Substitutions in a nanobody against a gammaproteobacterial DUF3630 family protein

The starting design was a nanobody that sat on its target, a DUF3630 family protein from Gammaproteobacteria, mainly through CDR2 and CDR3. Every structure and binding effect here came from a prediction model, and none was measured.

Target sequence: MNRIRNLTGNIHTAANGQKTYDVFYASSGLIPVIGRLLQQQFGFSPQSTPAIGLDEIVIEIEKDGIKLSLGWDIWSGAYVLSFCEEGSQWVAHIAQFLDDEFSKSIYQQYVST

Starting nanobody: QVQLVESGGGSVQAGGSLRLSCAASGSPIGDRTMAWFRQAPGKGREGVAVIDFYSVYADAVKGRFTISQDNAKNTLYLQMNSLKPEDTAMYYCAAARGFLDLPLLFDKNAYDYWGQGTQVTVSS

Folding the sequences together gives this model.
């Protein structure tokens, strides 16, 4: 009996009251993938000083003054977190885009084992 | 297949600067983790700097070296400032098959493609 793991996205309200899009089963290698996709598709650019720890990555990305957190840790997988209402509207849009993208088989290499 | 060719090495006095280039062909460098490694005489090959969506540096070079890439030219760079004699080494460009997980960024065995290297010599 085998469970098939897939990149599974879920949008919900984080502790700060704003939206987050979480991707279960993601390895940390998915973070640069998401970063490139959001930069290419929507124009979000990385800030110069990411926080990188042993079991986590947190990168601030920004578009037109709207800041989002792009991160990974061993409990949450990958996530895109908003800090404001405009950002939360972006997270909803990003979630729809990434749900469609992650159905492609080329992203299966980033599923945690 | 990715082919990597380093250039820009040379001899420089301590405190000087050099810029290394790594021309890649075969596949885009923007789709994978890229890195610079170095090997000093009698020592093992060690990671220097890593880039994909973000950059990570070995402690010995933080604040002095900057890794960057130009996806349109398919070229990786290493700007080396404030060079010290202990930076003397053969410098290698490396590419993974995809984006590496965090624990593998400085693991030479995680990189699949390597250049032939370019020598950097820093005299005091």
């Amino acid at each position: 009996m085998n469970r098939i793991r897939n990149l599974t996205g879920n949008i919900h309200t984080a502790a700060n009251g704003q939206k987050t899009y979480d991707v279960f089963y993601a390895s940390s290698g998915l973070i640069p993938v998401i970063g490139r996709l959001l930069q290419q598709q929507f124009g979000f650019s990385p800030q110069s000083t990411p926080a990188i720890g042993l079991d986590e990555i947190v990168i601030e990305i920004e578009k037109d003054g709207i800041k989002l957190s792009l991160g990974w840790d061993i409990w949450s997988g990958a996530y895109v977190l908003s800090f404001c209402e405009e950002g939360s509207q972006w997270v909803a849009h990003i979630a729809q885009f990434l749900d469609d993208e992650f159905s492609k088989s080329i992203y299966q290499q980033y599923v945690s084992t | 297949q990715v082919q990597l060719v380093e250039s820009g090495g040379g001899s420089v006095q301590a405190g000087g600067s050099l810029r290394l280039s790594c021309a890649a062909s075969g596949s885009p460098i923007g789709d994978r983790t890229m890195a610079w490694f170095r090997q000093a005489p009698g020592k093992g090959r060690e990671g220097v700097a890593v880039i994909d969506f973000y950059s990570v540096y070995a402690d010995a070079v933080k604040g002095r070296f900057t890794i960057s890439q130009d996806n349109a030219k398919n070229t990786l760079y290493l700007q080396m400032n404030s060079l010290k004699p202990e930076d003397t080494a053969m410098y290698y460009c490396a590419a993974a098959r995809g984006f590496l997980d965090l624990p593998l960024l400085f693991d030479k065995n995680a990189y699949d493609y390597w250049g032939q290297g370019t020598q950097v010599t820093v005299s005091s």

Numbering runs sequentially along each chain, without an antibody scheme. In CDR2, Phe53 lay between a target helix carrying Pro32, Gly35 and Arg36 and the strand residues Ile59, Ile61 and Leu70, with Tyr54 on adjoining nonpolar surface. In CDR3, Phe99 met the same helix and target Tyr110, while Asp101 and the Leu102 backbone hydrogen bonded to the target's Ser27 to Gly29 stretch.

The first design changed glycine 30 to glutamine and phenylalanine 53 to tryptophan. Gly30, in CDR1, had made a backbone hydrogen bond to target Arg36, and Phe53 had occupied the pocket between helix and strands. Predicted binding was reduced. Gln30 added packing against Arg36, and Trp53 kept the pocket contacts while bonding to target Gln39, so the contacts did not explain the loss.

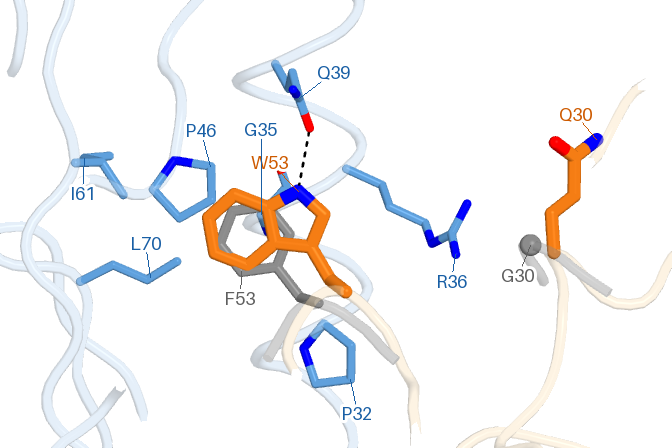
Gln30 and Trp53 near target Pro32, Arg36 and Gln39, with old side chains gray, new ones orange and target residues blue. These views use one predicted model apiece and draw its polar contacts as dashes; some don't hold up in repeat predictions, and the text doesn't count them.

Next, valine 56 went to isoleucine and aspartate 101 to phenylalanine. Val56 had rested on target Ile52, and Asp101 had bonded to target Ser27 and the Gly29 backbone. Predicted affinity fell sharply, and the model could not place the nanobody reliably. Phenylalanine cannot make those side-chain bonds, a plausible cause, though Ile56 may have contributed.

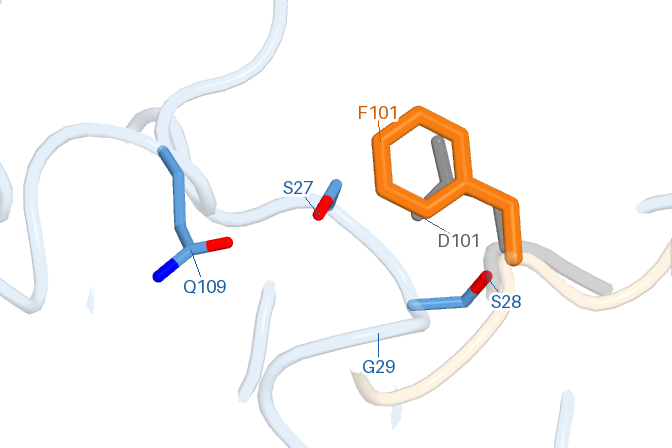
Aspartate 101 to phenylalanine, near target Ser27, Ser28 and Gly29.

Aspartate 31 to serine was paired with tyrosine 54 to histidine. Asp31 had only grazed target Arg36, whereas Tyr54 had covered target Pro50, Ile52, Ile57 and Ile59. The pair was predicted to be strongly deleterious and gave no dependable complex. Histidine may have been too polar for that patch.

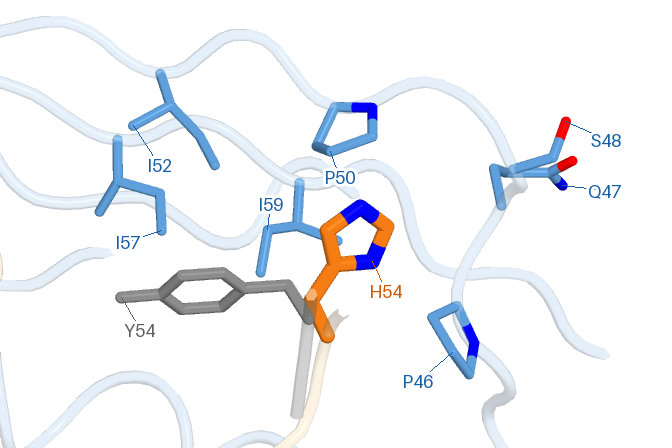
Tyrosine 54 to histidine, near target Pro50, Ile52, Ile57 and Ile59.

Another design changed aspartate 52 to arginine and leucine 100 to valine. Asp52 had leaned on target Pro32, and Leu100 had brushed target Gly29. By the model, this nanobody was far less likely to bind, and its placement was uncertain. Arginine's bulk or positive charge might have been responsible, but neither substitution was tested alone.

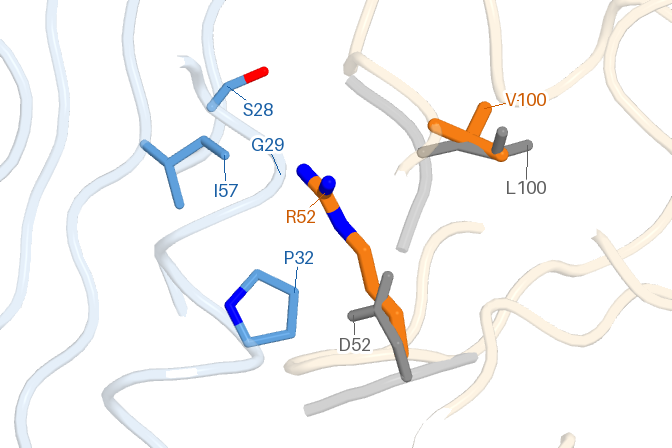
Arg52 and Val100 overlaid on the earlier pose, near target Gly29 and Pro32.

Aspartate 101, the partner of target Ser27 and Gly29, was then changed to asparagine. Predicted binding was essentially unchanged, and aspartate was retained. Asn101 made the same hydrogen bonds, suggesting that they mattered more here than the negative charge.

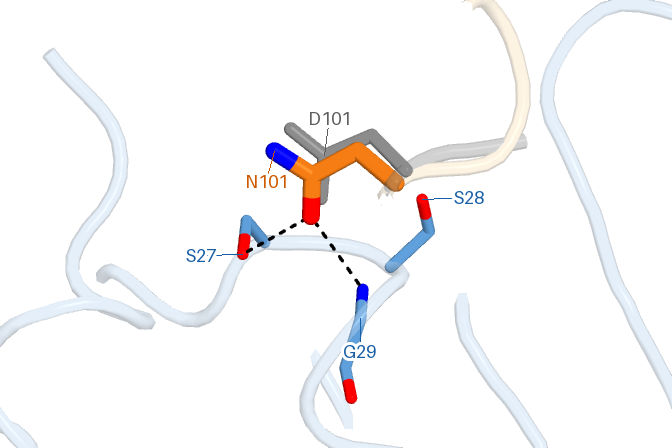
Aspartate 101 to asparagine, beside target Ser27, Ser28 and Gly29.

Aspartate 52 to glutamate came with tyrosine 54 to valine, altering the residues on target Pro32 and the patch around target Ile57. Predicted binding improved, making this the best design so far and the new base. Glu52 stayed on Pro32, Val54 touched target Pro46, Pro50 and Ile59, and binder Phe99 lost its packing with target Tyr110. Valine preserved nonpolar contact, but the source of the gain was unclear.

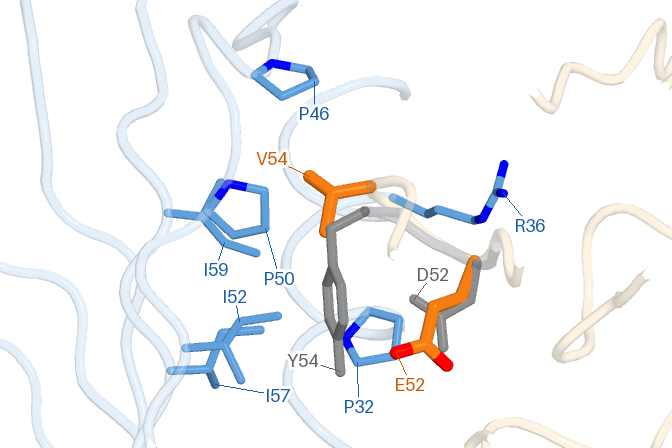
The new Glu52 and Val54, near target Pro32, Pro46, Pro50 and Ile59.

On that base, phenylalanine 53 went to arginine and aspartate 101 to methionine. Phe53 had filled its pocket, now also touching target Gln39, and Asp101 had held target Ser27 and Gly29. Predicted affinity dropped steeply, leaving no trustworthy arrangement. Burying a charge and removing hydrogen bonds could each have been costly.

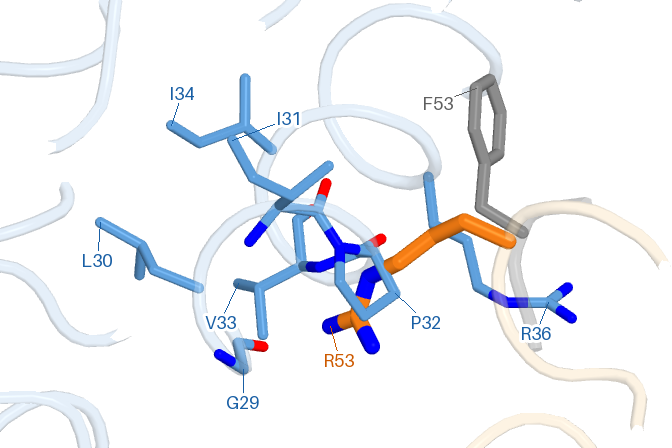
Phenylalanine 53 to arginine, overlaid on the earlier pose near target Pro32 and Arg36.

Phenylalanine 53 to leucine was combined with serine 55 to alanine. Unlike the well-enclosed Phe53, Ser55 had scarcely reached target Pro50. The combination was predicted to be deleterious. Leu53 lost contact with target Arg36, Gln39, Ile61 and Leu70, although binder Asp31 gained a salt bridge to Arg36. Leucine probably filled the pocket less well than a ring.

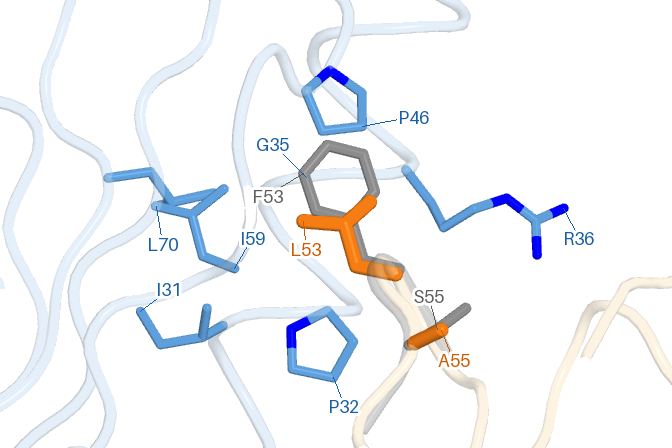
The new Leu53 and Ala55, with target Pro32, Gly35, Pro46 and Ile59.

Phenylalanine 53, between the target's helix and strands, was next changed to glutamate alone. Predicted binding was greatly reduced, and the model found no convincing fit. This tied the loss to position 53, most likely because a carboxylate is poorly suited to a largely nonpolar pocket, even with target Arg36 nearby.

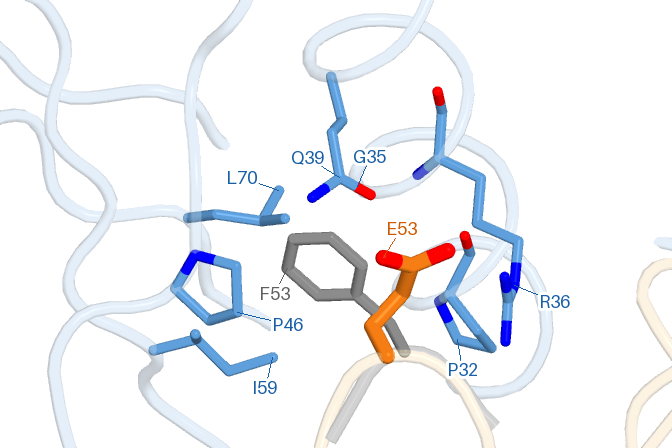
Phenylalanine 53 to glutamate, overlaid on the earlier pose near target Arg36, Ile59 and Leu70.

Phenylalanine 53 to aspartate was tried with phenylalanine 99 to tryptophan. Both rings had touched target Pro32 and Arg36, with Phe99 also on target Val33. The model rated this design much less likely to bind and could not settle its position. Aspartate probably shared glutamate's problem, which left the effect of Trp99 unknown.

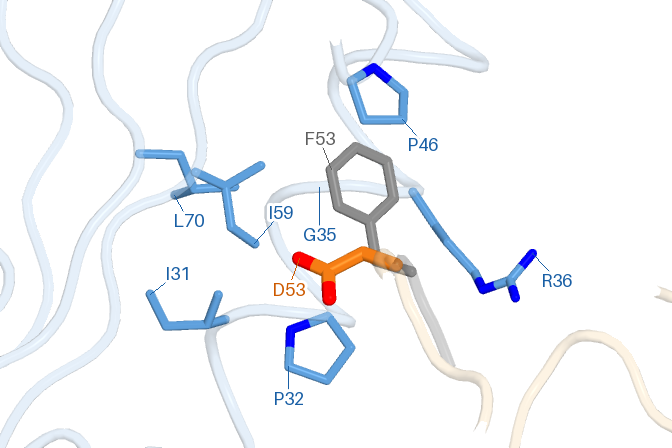
Phenylalanine 53 to aspartate, overlaid on the earlier pose near target Pro32, Arg36 and Ile59.

The next design changed aspartate 101 to proline and leucine 102 to phenylalanine. Asp101 had bonded to target Ser27 and Gly29, and Leu102 had lain against target Ile52, Glu56 and Ile57. Predicted affinity fell. Pro101 only skimmed target Ser28 and Gly29, while Phe102 still reached both isoleucines, so the missing hydrogen bonds seemed the likelier cause.

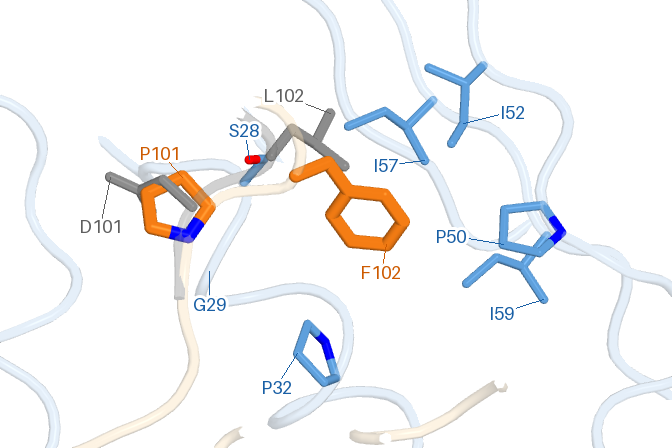
The new Pro101 and Phe102, near target Ser28, Gly29, Ile52 and Ile57.

Phenylalanine 53 to serine and phenylalanine 99 to arginine replaced both rings on the target helix around Pro32. This was predicted to be highly deleterious, with no reliable binding geometry. Neither polar replacement was likely to reproduce the broad hydrophobic contact of a ring.

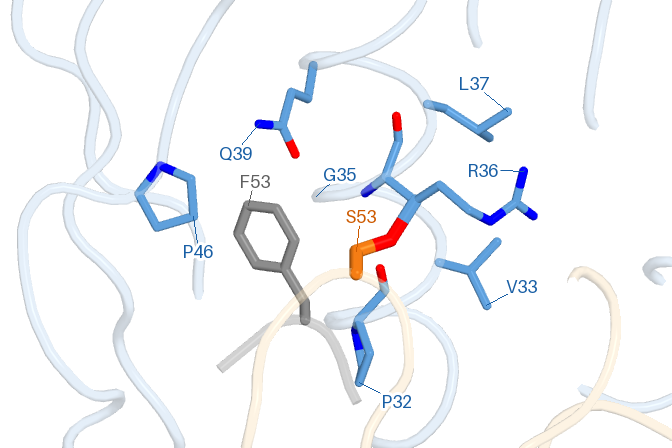
Phenylalanine 53 to serine, near target Pro32, Gly35 and Arg36.

Valine 54 went to threonine alongside phenylalanine 99 to histidine. Val54 had contacted target Pro46, Pro50 and Ile59, and Phe99 target Pro32, Val33 and Arg36. Predicted binding was severely reduced, and the complex became uncertain. Both substitutions roughly preserved shape, which pointed to added polarity at one or both sites.

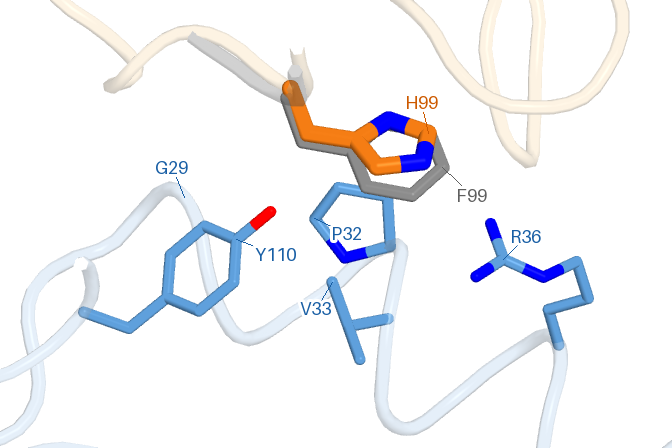
Phenylalanine 99 to histidine, near target Pro32, Val33 and Tyr110.

Leucine 102, on target Ile52, Glu56 and Ile57, was then changed to phenylalanine alone. The substitution was predicted to be about neutral and was not kept. Phe102 met target Ser28, Ile52 and Ile57, and binder Phe99 regained target Tyr110, but binder Val56 left Ile52, perhaps an even trade. This implicated Pro101 in the earlier paired loss.

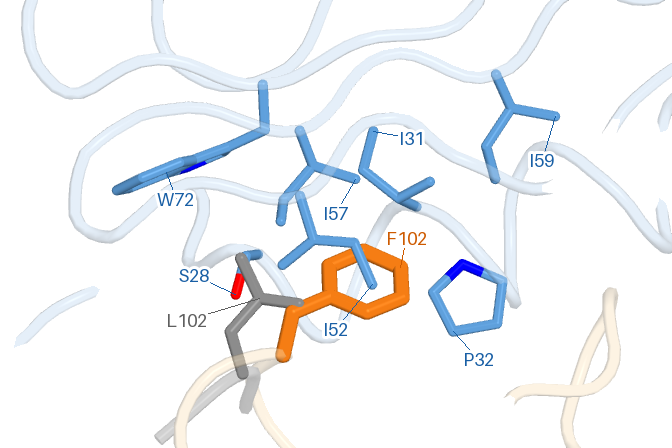
Leucine 102 to phenylalanine, near target Ser28, Ile52 and Ile57.

Valine 54 to tyrosine was combined with leucine 102 to phenylalanine. The old residues had covered neighboring target patches, around Pro50 and Ile57 respectively. Predicted affinity rose, and both substitutions entered the best design so far. Tyr54 lay on target Pro50, Ile57 and Ile59, while Phe102 touched target Ser28, Ile52, Glu56, Ile57 and Trp72. Since Phe102 alone had been neutral, tyrosine evidently suited this background better than valine, possibly because the rings packed jointly around Ile57.

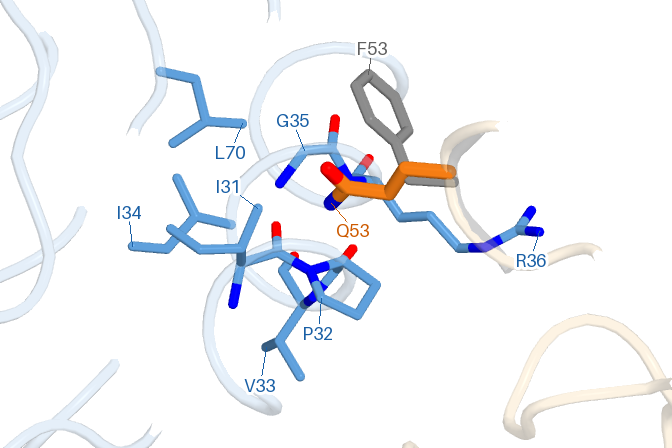
Phenylalanine 53 to glutamine, overlaid on the earlier pose near target Pro32, Gly35 and Arg36.

A separate design, made just before that one from the Val54 and Leu102 base, changed phenylalanine 53 to glutamine and aspartate 101 to histidine. The old residues had supplied the pocket ring and the bonds to target Ser27 and Gly29. Against that base, it was far less likely to bind, by the model, and had no credible placement. A polar amide probably suited the pocket poorly, though His101 could also have hurt.

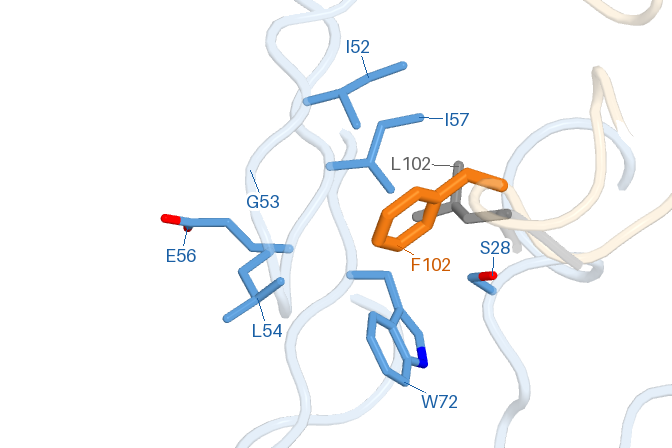
Leucine 102 to phenylalanine in the Tyr54 design, near target Ile52, Glu56, Ile57 and Trp72.

With Tyr54 and Phe102 in place, glycine 98 was changed to leucine. Gly98 had made only glancing contact with target Gln109 and Tyr110. The substitution was predicted to be beneficial and was carried forward. Leu98 packed against both residues, probably helping by covering surface that glycine had no side chain to reach.

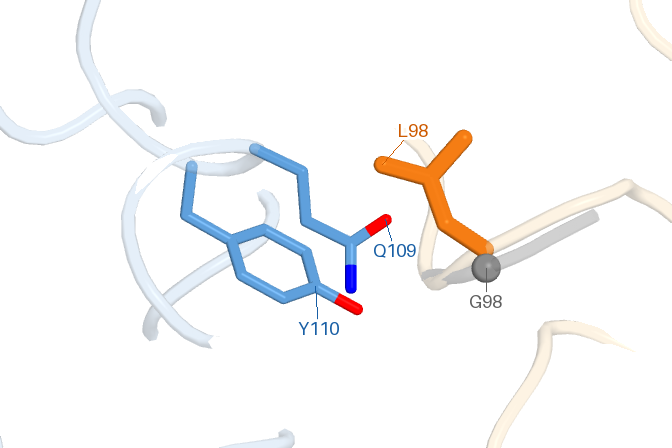
Glycine 98 to leucine, beside target Gln109 and Tyr110.

Glutamate 52 to serine was paired with phenylalanine 53 to tyrosine. Glu52 had rested on target Pro32, next to Phe53 in its pocket. Predicted binding improved, and this became the best design so far. Ser52 hardly met Pro32, which binder Tyr54 now contacted, and Tyr53 held target Pro32, Gly35, Arg36, Pro46 and Ile59. A smaller neighbor may have let the rings settle, but the two effects were not separated.

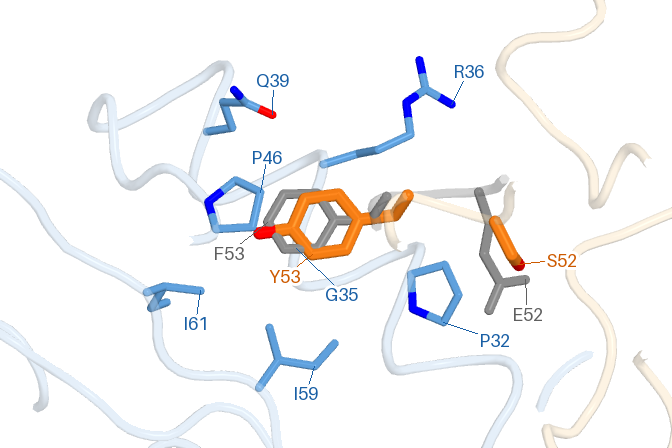
The new Ser52 and Tyr53, near target Pro32, Arg36, Pro46 and Ile59.

Aspartate 31 to threonine came with leucine 100 to phenylalanine. Asp31 had lightly touched target Arg36 and Tyr110, and Leu100 target Gly29. Predicted affinity fell greatly, with no dependable complex. Such faint original contacts did not explain so large a loss.

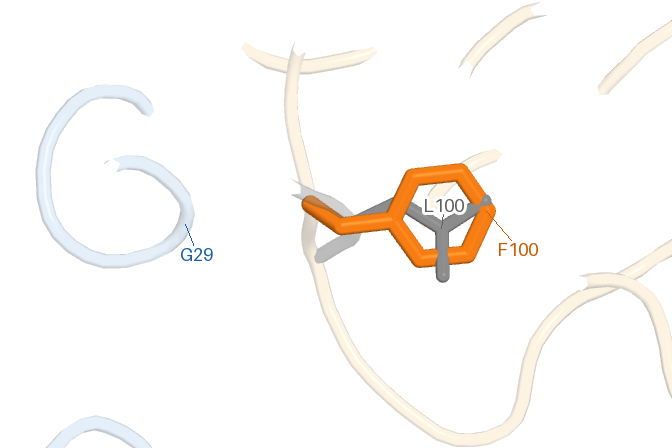
Leucine 100 to phenylalanine, overlaid on the earlier pose near target Gly29.

The best design overall differed from the start by Ser52, Tyr53, Leu98 and Phe102. Its predicted binding was much improved, and its interface was modelled with confidence.

Final nanobody: QVQLVESGGGSVQAGGSLRLSCAASGSPIGDRTMAWFRQAPGKGREGVAVISYYSVYADAVKGRFTISQDNAKNTLYLQMNSLKPEDTAMYYCAAARLFLDFPLLFDKNAYDYWGQGTQVTVSS

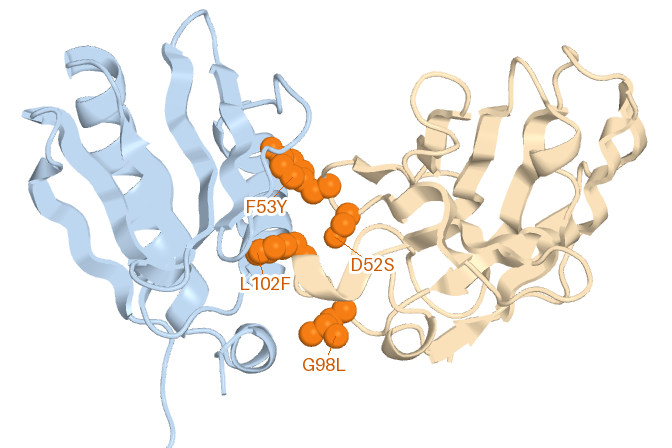
The final complex, with the target pale blue, the nanobody pale orange and side chains differing from the start as orange spheres.

For this target, the predictions favored phenylalanine or tyrosine at binder position 53, against target Pro32, Gly35, Arg36, Pro46 and Ile59. Around it they favored hydrophobic coverage: Phe99 on the same helix, Tyr54 and Phe102 together around target Ile57, and Leu98 against target Gln109 and Tyr110. Position 101 suited a short hydrogen-bonding side chain, aspartate or asparagine, facing target Ser27 and Gly29, and a small serine served at 52 alongside Tyr53. Backbone hydrogen bonds from binder positions 30, 99 and 102 completed the interface.

The clearest thing to avoid was glutamate at 53. Designs with other charged or nonaromatic polar residues there, histidine or threonine at 54, replacements for Phe99, or bulky residues or proline at 101 also had reduced predicted binding, as did those with leucine or tryptophan at 53, arginine at 52, or changes at 31 or 100. Those warnings all came from paired substitutions, so they were less certain.